A helical minibinder on a DUF4476 domain

The surface covered here is made mostly of helices, and its character is mixed. Several arginines and a lysine give it positive charge, leucines and a tyrosine supply greasy patches, and serine and glutamine side chains offer hydrogen bonds between them. A binder has to answer all three features at once. The target is a DUF4476 domain-containing protein from Bacteria, and the binder is a minibinder of 68 residues. Every verdict on binding below comes from a computed score of a modelled interface; neither the structures nor the outcomes have been measured.

Target sequence: MKKLYEFIDFKQLLLIMAISLVSLSSFAQSQQYSSIEEVKKLNYELFEEIGFDENQMNHVCRAIYSTQKRASYLAENGASSNKEKLDQQFKSLMLRVLSEEDFKKFESIRHKLK

Starting binder sequence: SDEELEAEIAKVNQEASDVEQKIFVVKELNPDGSPEAQKKLARLRAELRPLTQRLAELKAERAARRAQ

Here is the predicted structure of the unmutated complex.
Amino acid sequence: MKKLYEFIDFKQLLLIMAISLVSLSSFAQSQQYSSIEEVKKLNYELFEEIGFDENQMNHVCRAIYSTQKRASYLAENGASSNKEKLDQQFKSLMLRVLSEEDFKKFESIRHKLK
Amino acid sequence: SDEELEAEIAKVNQEASDVEQKIFVVKELNPDGSPEAQKKLARLRAELRPLTQRLAELKAERAARRAQ
Repeated sequence: MKKLYEFIDFKQLLLIMAISLVSLSSFAQSQQYSSIEEVKKLNYELFEEIGFDENQMNHVCRAIYSTQKRASYLAENGASSNKEKLDQQFKSLMLRVLSEEDFKKFESIRHKLK
Repeated sequence: SDEELEAEIAKVNQEASDVEQKIFVVKELNPDGSPEAQKKLARLRAELRPLTQRLAELKAERAARRAQ
């Protein structure tokens, strides 16, 4: 155990931690959308697949876009929120219109969003 | 009409959502809770309370119409 720990030295541990920090907020680092309409255009078929109507789609696309903008704004002002806080706020926004069941459907396709 | 009621619910819901998002930003930019931040949060929470009350009233009206 001591030899393995010395082989994975302090500098390598700091690099692993730094890599983990870089992956914290997908909303801040993946500035992908220029508008709510672009979110909807790129992902319309995914939302259709899980059975969202137009009102649900519009709400979801607004929540995605506004969360992305807030994360970017906070990062630009030196106050990056951690992923858990941003995810909590995002879930709260989504549940204003979506049922918990519909939010679970969204979560099932969230990794496929373009 | 019921369509007008749904439109008002959506409008007030969006207004409340906008205030909640502002509250989130103030809290994240001010983790130590400075006196200026607390005053801004108090103002935003005062803005939110009537929107939440209005939304509850509209949803109660919707429920009453659906029960007829």

In the starting model, the binder's first helix does the work. Its N13 hydrogen-bonds to target R96, and its E20 forms a salt bridge with the same arginine. Q14 lies against target R62. Q21 hydrogen-bonds to S66 and R70 and also rests on L93. Further along, F24 covers K85, L86 and Q89, V25 sits against R70 and Y73, E28 pairs with K85 while touching L74, and L29 also meets L74. Each round below edits two positions on this helix and is compared with the parent, the best design so far.

Round 1 tries E20R+V25T. Predicted affinity is far lower, and the parent stays. In the parent, E20 pairs with target R96 and V25 sits against R70 and Y73; the edited binder has no reliable placement, so its new contacts can't be read. A likely factor is that E20R sets a positive charge where the target is already positive, though V25T may contribute.

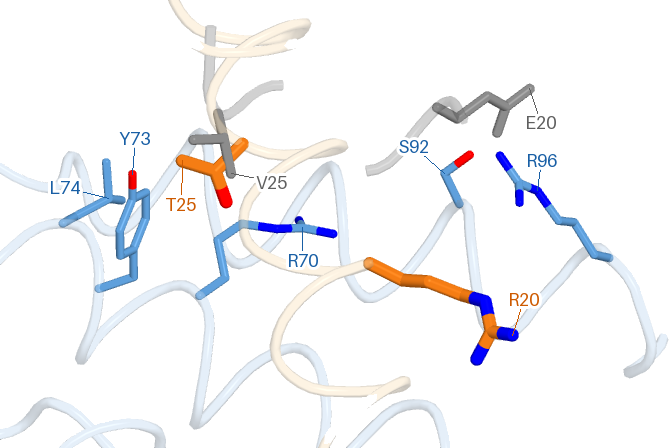
Close-up of E20R and V25T near target residues R70, Y73 and R96, with the old side chains gray, the new ones orange and the target blue. In every panel, a dashed line is a polar contact in that particular model; only those that persist from model to model count as bonds in the text.

Round 2 tries Q14F+A16D. The pair is computed to be favorable, a plain gain, and this design becomes the parent. F14 stays against target R62, as Q14 did. The clearer change is at position 16, where alanine made only slight contact with R96 and aspartate now forms a salt bridge with it. Opposite charges attract, which probably helps, but the two edits were not separated.

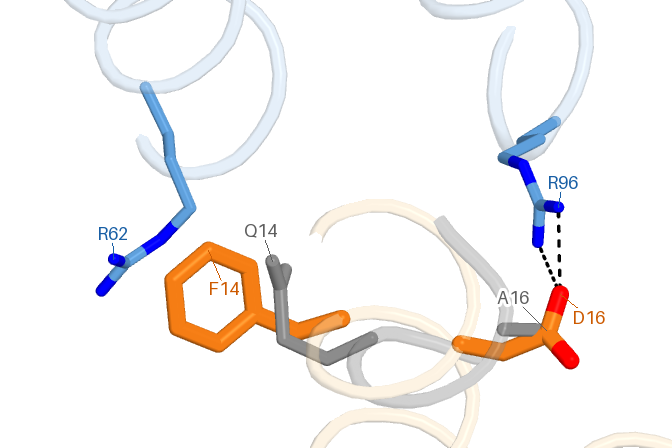
Close-up of Q14F and A16D beside target residues R62 and R96.

Round 3 tries N13F+S17D. It is predicted to be strongly damaging, and the parent is kept. N13 had hydrogen-bonded to target R96, and S17 had rested on the same residue. With both changed, the model finds no dependable pose. Phenylalanine's side chain cannot form the hydrogen bond that asparagine made, which may be part of the cost; the share due to S17D is unknown.

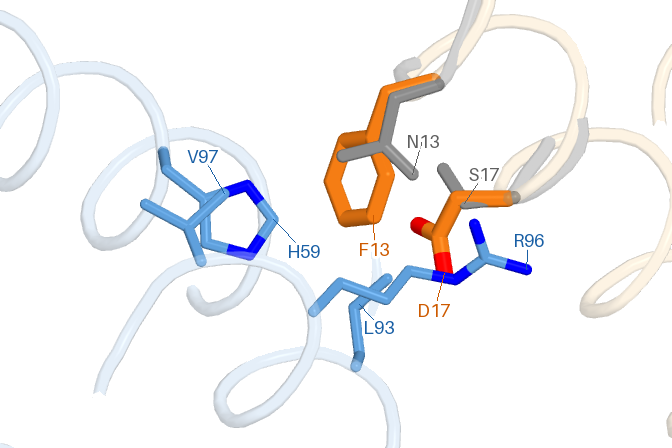
Close-up of N13F and S17D, the variant laid onto the earlier design's pose, with target residues H59, L93, R96 and V97.

Round 4 tries D16S+F24M. Predicted binding is much weaker, so the parent does not change. D16 had held a salt bridge with target R96, while F24 had covered R70, K85, L86 and Q89. No trustworthy arrangement replaces them. Serine carries no charge to pair with the arginine, a plausible loss, but F24M also gives up an aromatic ring and the round cannot divide the blame.

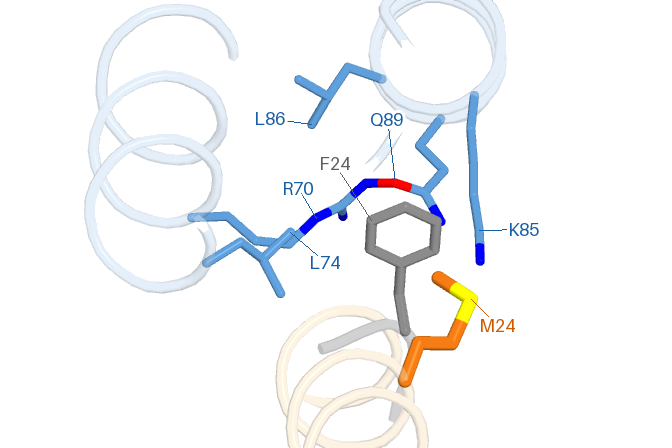
Close-up of F24M among target residues R70, L74, K85, L86 and Q89.

Round 5 tries N13Y+E28G. This is predicted to weaken binding severely, and the parent remains in place. N13 had its hydrogen bond to target R96; E28 had its salt bridge with K85 and its contact with L74. The variant's position on the target is uncertain. Glycine has no side chain with which to reach either K85 or L74, which may explain some of the drop, with N13Y as a possible partner in it.

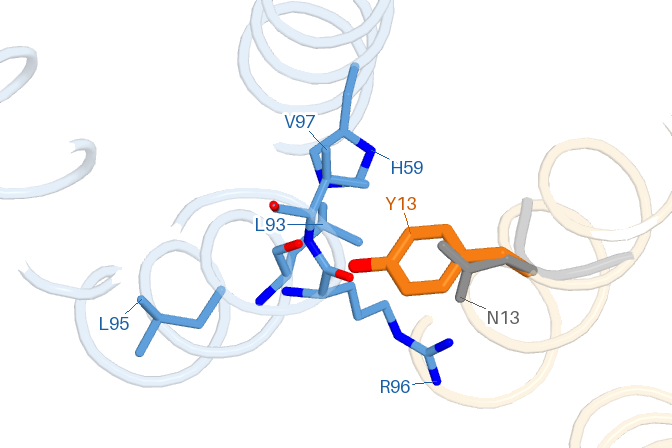
Close-up of N13Y, the variant laid onto the earlier design's pose, with target residues H59, L93, L95, R96 and V97.

Round 6 tries S17W+F24D. Predicted affinity falls a long way, and the parent carries on. Here the new contacts are visible. W17 reaches target Q89 and L93 as well as R96, and D24 forms a salt bridge with K85. Yet F24's broad contact with R70, K85, L86 and Q89 is gone, and Q21 loses its hydrogen bond to S66. Probably one small charged group does not make up for a large aromatic surface.

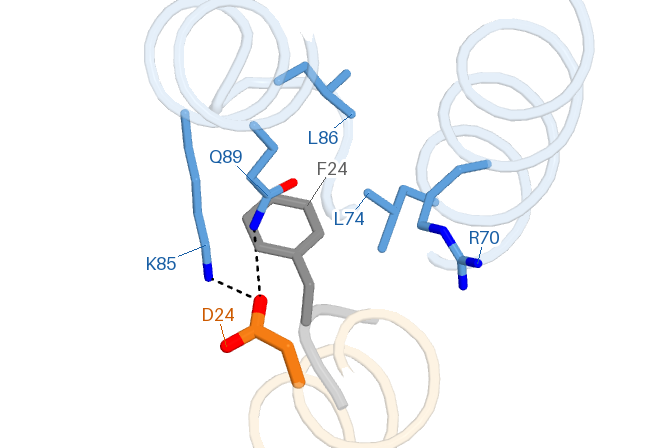
Close-up of F24D near target residues R70, L74, K85, L86 and Q89.

Round 7 tries N13M+E28K. The combination is computed to be highly unfavorable, leaving the parent as it was. The parent's N13 hydrogen-bonds to target R96, and its E28 pairs with K85; the variant gives no clear pose to compare. E28K would bring a lysine towards the target's own lysine, and like charges repel, so this is a reasonable suspect, although N13M is changed at the same time.

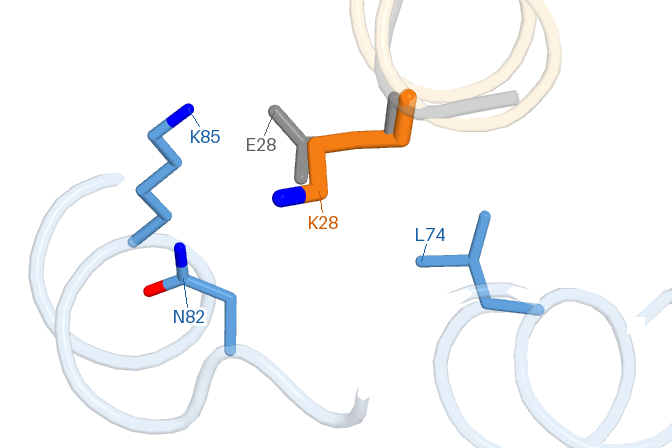
Close-up of E28K, the variant laid onto the earlier design's pose, with target residues L74, N82 and K85.

Round 8 tries E20Q+V25Y. Predicted binding is far weaker, and the parent is retained. E20 had a salt bridge with target R96, and V25 lay against R70 and Y73. The model cannot place the new version with confidence. Tyrosine is much larger than valine and brings a polar hydroxyl, so it may not suit the space V25 filled, but the pairing with E20Q leaves this open.

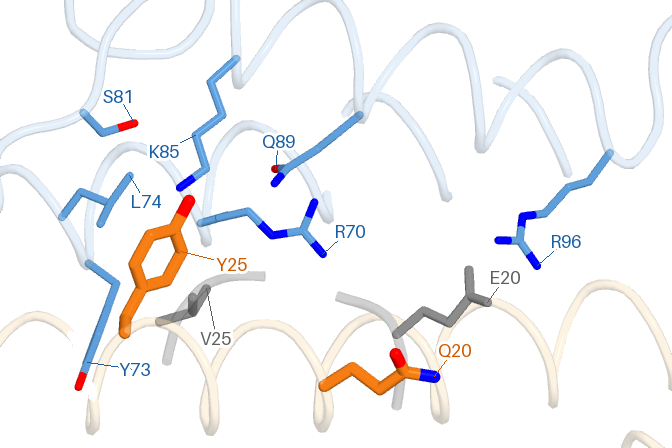
Close-up of E20Q and V25Y around target residues R70, Y73, L74 and R96.

Round 9 tries E20V+F24W. It is predicted to strengthen binding by a large margin, and the design becomes the new parent. V20 gives up the salt bridge with target R96 and now only grazes it, while D16 still pairs with that arginine. W24 rests on R70, Q89 and L93, where F24 had met R70, K85, L86 and Q89. Tryptophan's larger aromatic surface may be the source of the gain, though nothing here tests it apart from E20V.

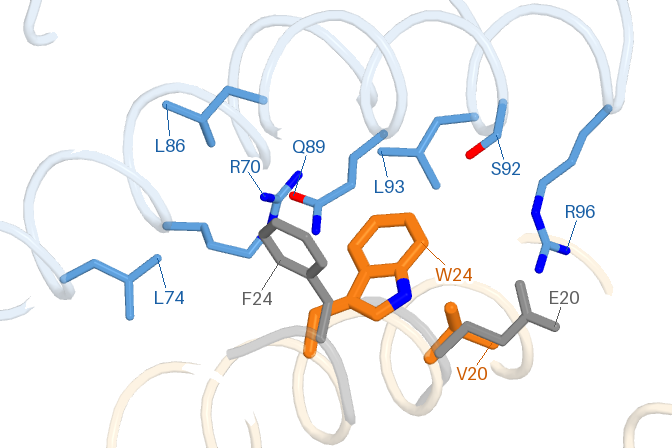
Close-up of E20V and F24W with target residues R70, Q89, L93 and R96.

Round 10 tries Q21L+L29V. The outcome is predicted to be badly damaging, and the parent holds. Q21 had hydrogen-bonded to target S66 and R70 while lying against R70 and L93; L29 had touched L74. Neither set of contacts can be traced in the variant, which lacks a settled pose. Leucine is similar in size to glutamine but cannot hydrogen-bond through its side chain, a likely loss, with L29V as a second candidate.

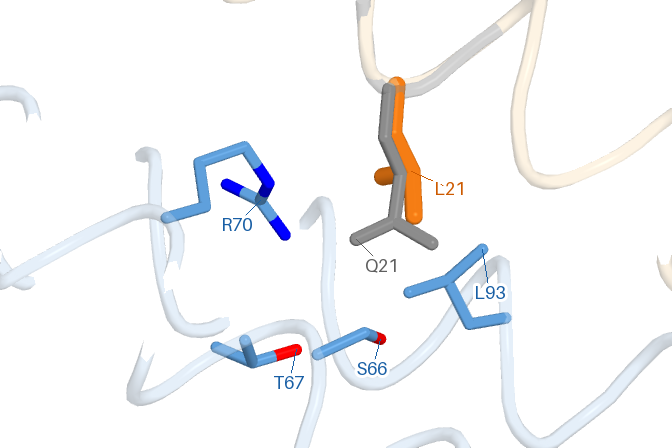
Close-up of Q21L, the variant laid onto the earlier design's pose, with target residues S66, T67, R70 and L93.

Round 11 tries A10I+L29K. Predicted affinity is much lower, and the parent stands. A10 had only a marginal contact with target N55, while L29 had lain against L74. The edited interface is not resolved with any certainty. Lysine puts a charge where leucine met another leucine, which is a poor match in polarity and may account for part of the loss; A10I could matter too.

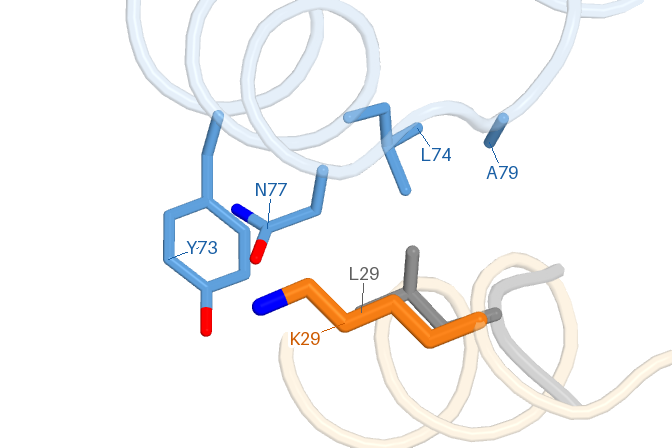
Close-up of L29K, the variant laid onto the earlier design's pose, with target residues Y73, L74, N77 and A79.

Round 12 tries N13W+V25Q. It is computed to be very unfavorable, and the parent goes forward unchanged. The contacts alone would not suggest this. W13 touches target H59, R62, R96 and V97 and hydrogen-bonds to the backbone of L93, Q25 still meets R70 and Y73, and binder residues T52 and K59 gain hydrogen bonds to R96, K59's being to its backbone. The parent's N13 hydrogen bonds to H59 and R96 are replaced, and S17 leaves R96, but the size of the fall remains unexplained.

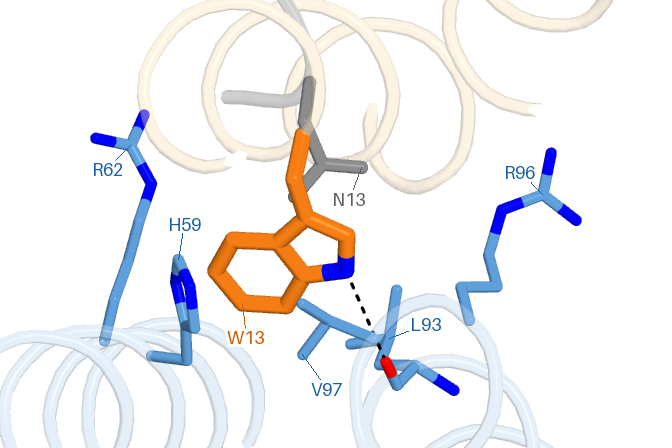
Close-up of N13W near target residues H59, R62, L93, R96 and V97.

Round 13 tries N13E+E28H. This is predicted to be heavily damaging, and the parent is not replaced. In the parent, N13 hydrogen-bonds to target H59 and R96, and E28 lies on L74 and K85 with a hydrogen bond to Q89. The variant yields no firm pose. Histidine lacks the negative charge that suits a neighbor such as K85, a possible reason, but N13E is not tested separately.

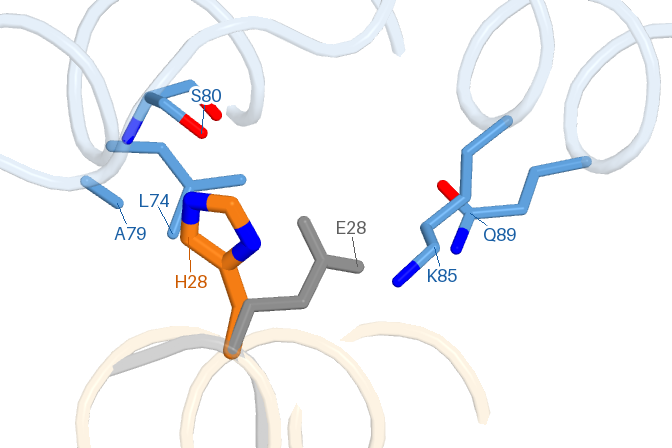
Close-up of E28H, the variant laid onto the earlier design's pose, with target residues L74, A79, S80, K85 and Q89.

Round 14 tries F14Q+S17D. Predicted binding is weaker, by a plain rather than a large step, and the parent is kept. The binder adopts a different pose. F14 had covered target H59 and R62; Q14 now touches S35 and I36 and hydrogen-bonds to the backbone of I36. D17 gains a salt bridge with R62 and a hydrogen bond to S66. Losing phenylalanine's nonpolar aromatic surface may loosen the original placement, which the new polar contacts do not repay.

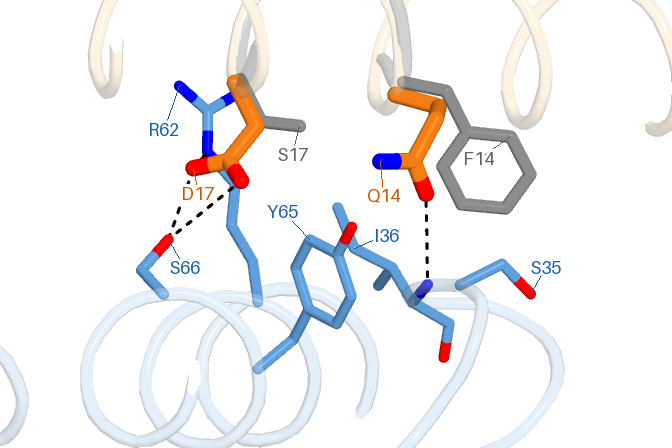
Close-up of F14Q and S17D, the old binder laid onto the new pose, with target residues S35, I36, R62, Y65 and S66.

Round 15 tries E28R+L29Y. Predicted affinity drops sharply, and the parent remains. E28 had contacted target L74, K85 and Q89, and L29 had contacted L74. What the new side chains do is unclear, since the modelled pose is unreliable. Arginine would add positive charge beside K85, so repulsion is a fair guess, while L29Y may add a cost of its own.

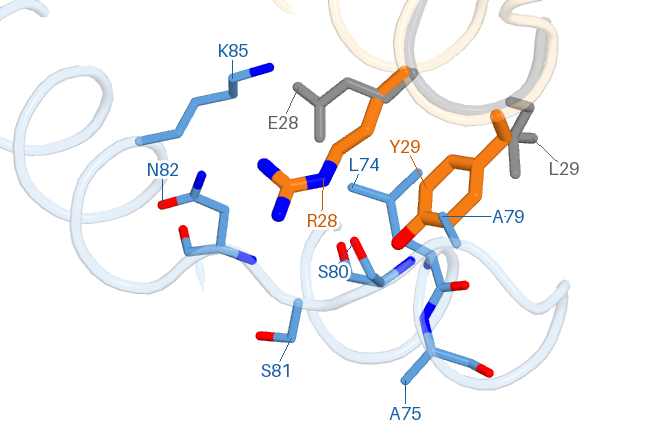
Close-up of E28R and L29Y, the variant laid onto the earlier design's pose, with target residues L74, A79 and K85 among those drawn.

Round 16 tries F14Y+E28L. The pair is predicted to weaken binding greatly, so the parent persists. F14 had lain against target H59 and R62, and E28 had met L74 and K85 and hydrogen-bonded to Q89. No convincing pose emerges. Leucine could still meet L74, but it offers neither a charge for K85 nor a hydrogen bond for Q89, which may be why the pair fares badly. F14Y is not cleared of blame.

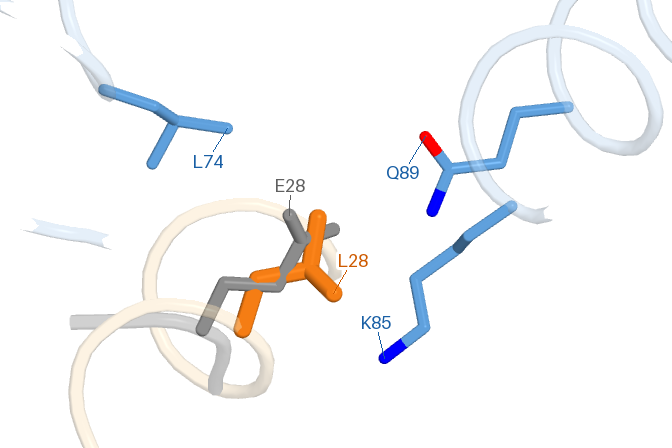
Close-up of E28L, the variant laid onto the earlier design's pose, with target residues L74, K85 and Q89.

Round 17 tries F14Y+V20F. It is computed to be strongly unfavorable, and the parent is unchanged. F14 had its contacts with target H59 and R62, while V20 had scarcely met R96. The variant's placement is too doubtful to interpret. Phenylalanine is much bulkier than valine and may not fit at position 20, but the hydroxyl added by F14Y is an equally open possibility.

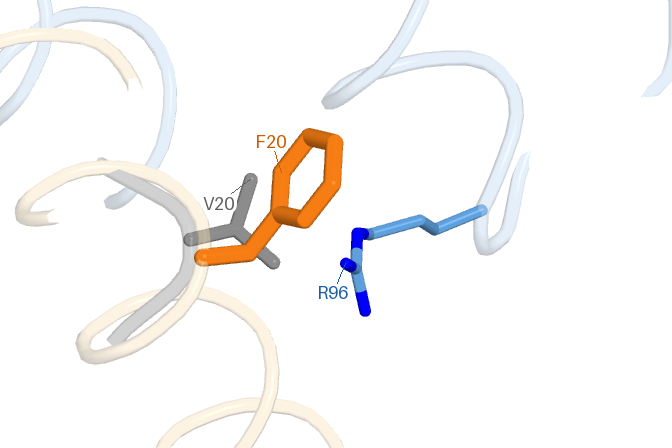
Close-up of V20F, the variant laid onto the earlier design's pose, with target residue R96.

Round 18 tries F14Q+W24K. Predicted binding is far weaker, and the parent is carried forward. The pose shifts. Q14 hydrogen-bonds to Y65 and to the backbone of S34 and I36, and D16 trades its salt bridge with target R96 for one with R62. N13 likewise leaves R96 for R62. K24 still touches R70 but loses Q89 and L93, and its positive charge lies close to R70 and R96, a probable source of repulsion.

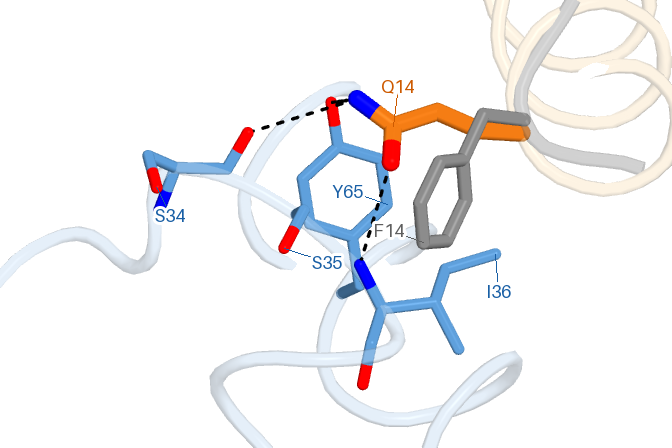
Close-up of F14Q, the old binder laid onto the new pose, with target residues S34, S35, I36 and Y65.

The best design overall is the one from round 9, which carries Q14F+A16D+E20V+F24W. Its predicted binding is far stronger than that of the starting design, and its modelled interface is confident.

Final binder sequence: SDEELEAEIAKVNFEDSDVVQKIWVVKELNPDGSPEAQKKLARLRAELRPLTQRLAELKAERAARRAQ

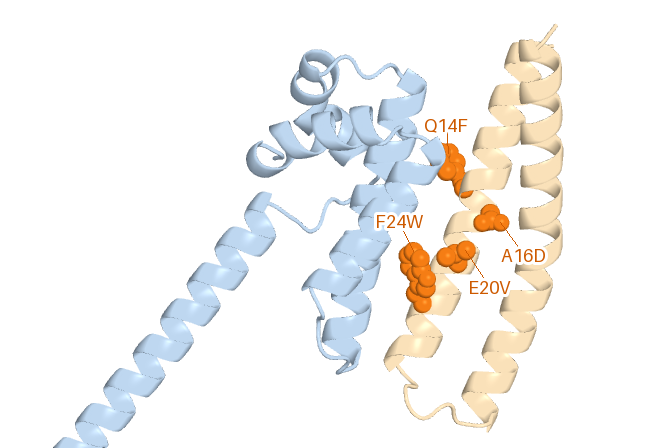
The whole final complex, with the target pale blue, the binder pale orange and the side chains that differ from the start shown as orange spheres.

Taken together, the predictions favor a binder helix that matches this target's charge, grease and hydrogen bonds in separate places. Near target R96, they favor a negative side chain at position 16, where D16 forms a salt bridge, and the small polar N13, which hydrogen-bonds to R96 and H59. Every replacement tried at 13, whether aromatic, aliphatic or acidic, came in a losing pair. S17, also beside R96, is best left small: tryptophan and aspartate there both appeared only in losing pairs. Position 20 can do without its charge, since valine sits in the best design, while arginine, glutamine and phenylalanine all came in pairs that lost.

In the middle of the helix, the predictions favor large aromatic side chains at 14 and 24. F14 covers H59 and R62, and W24 covers R70, Q89 and L93. Polar or charged replacements at these positions fared worse, as did methionine at 24. Between them, Q21 is worth keeping for its hydrogen bonds to S66 and R70.

Towards the far end, V25 suits R70 and Y73 as a compact nonpolar residue, L29 suits L74, and E28 suits K85 and Q89 with its negative charge and hydrogen-bonding ability. None of the substitutes tried at these three positions came through in a winning pair.

What to avoid, above all, is added positive charge facing R70, K85 or R96. Extra contacts are also a poor guide by themselves, as N13W+V25Q shows. Because the edits always came in pairs, these are leanings about single positions, and testing each edit alone would make them firmer.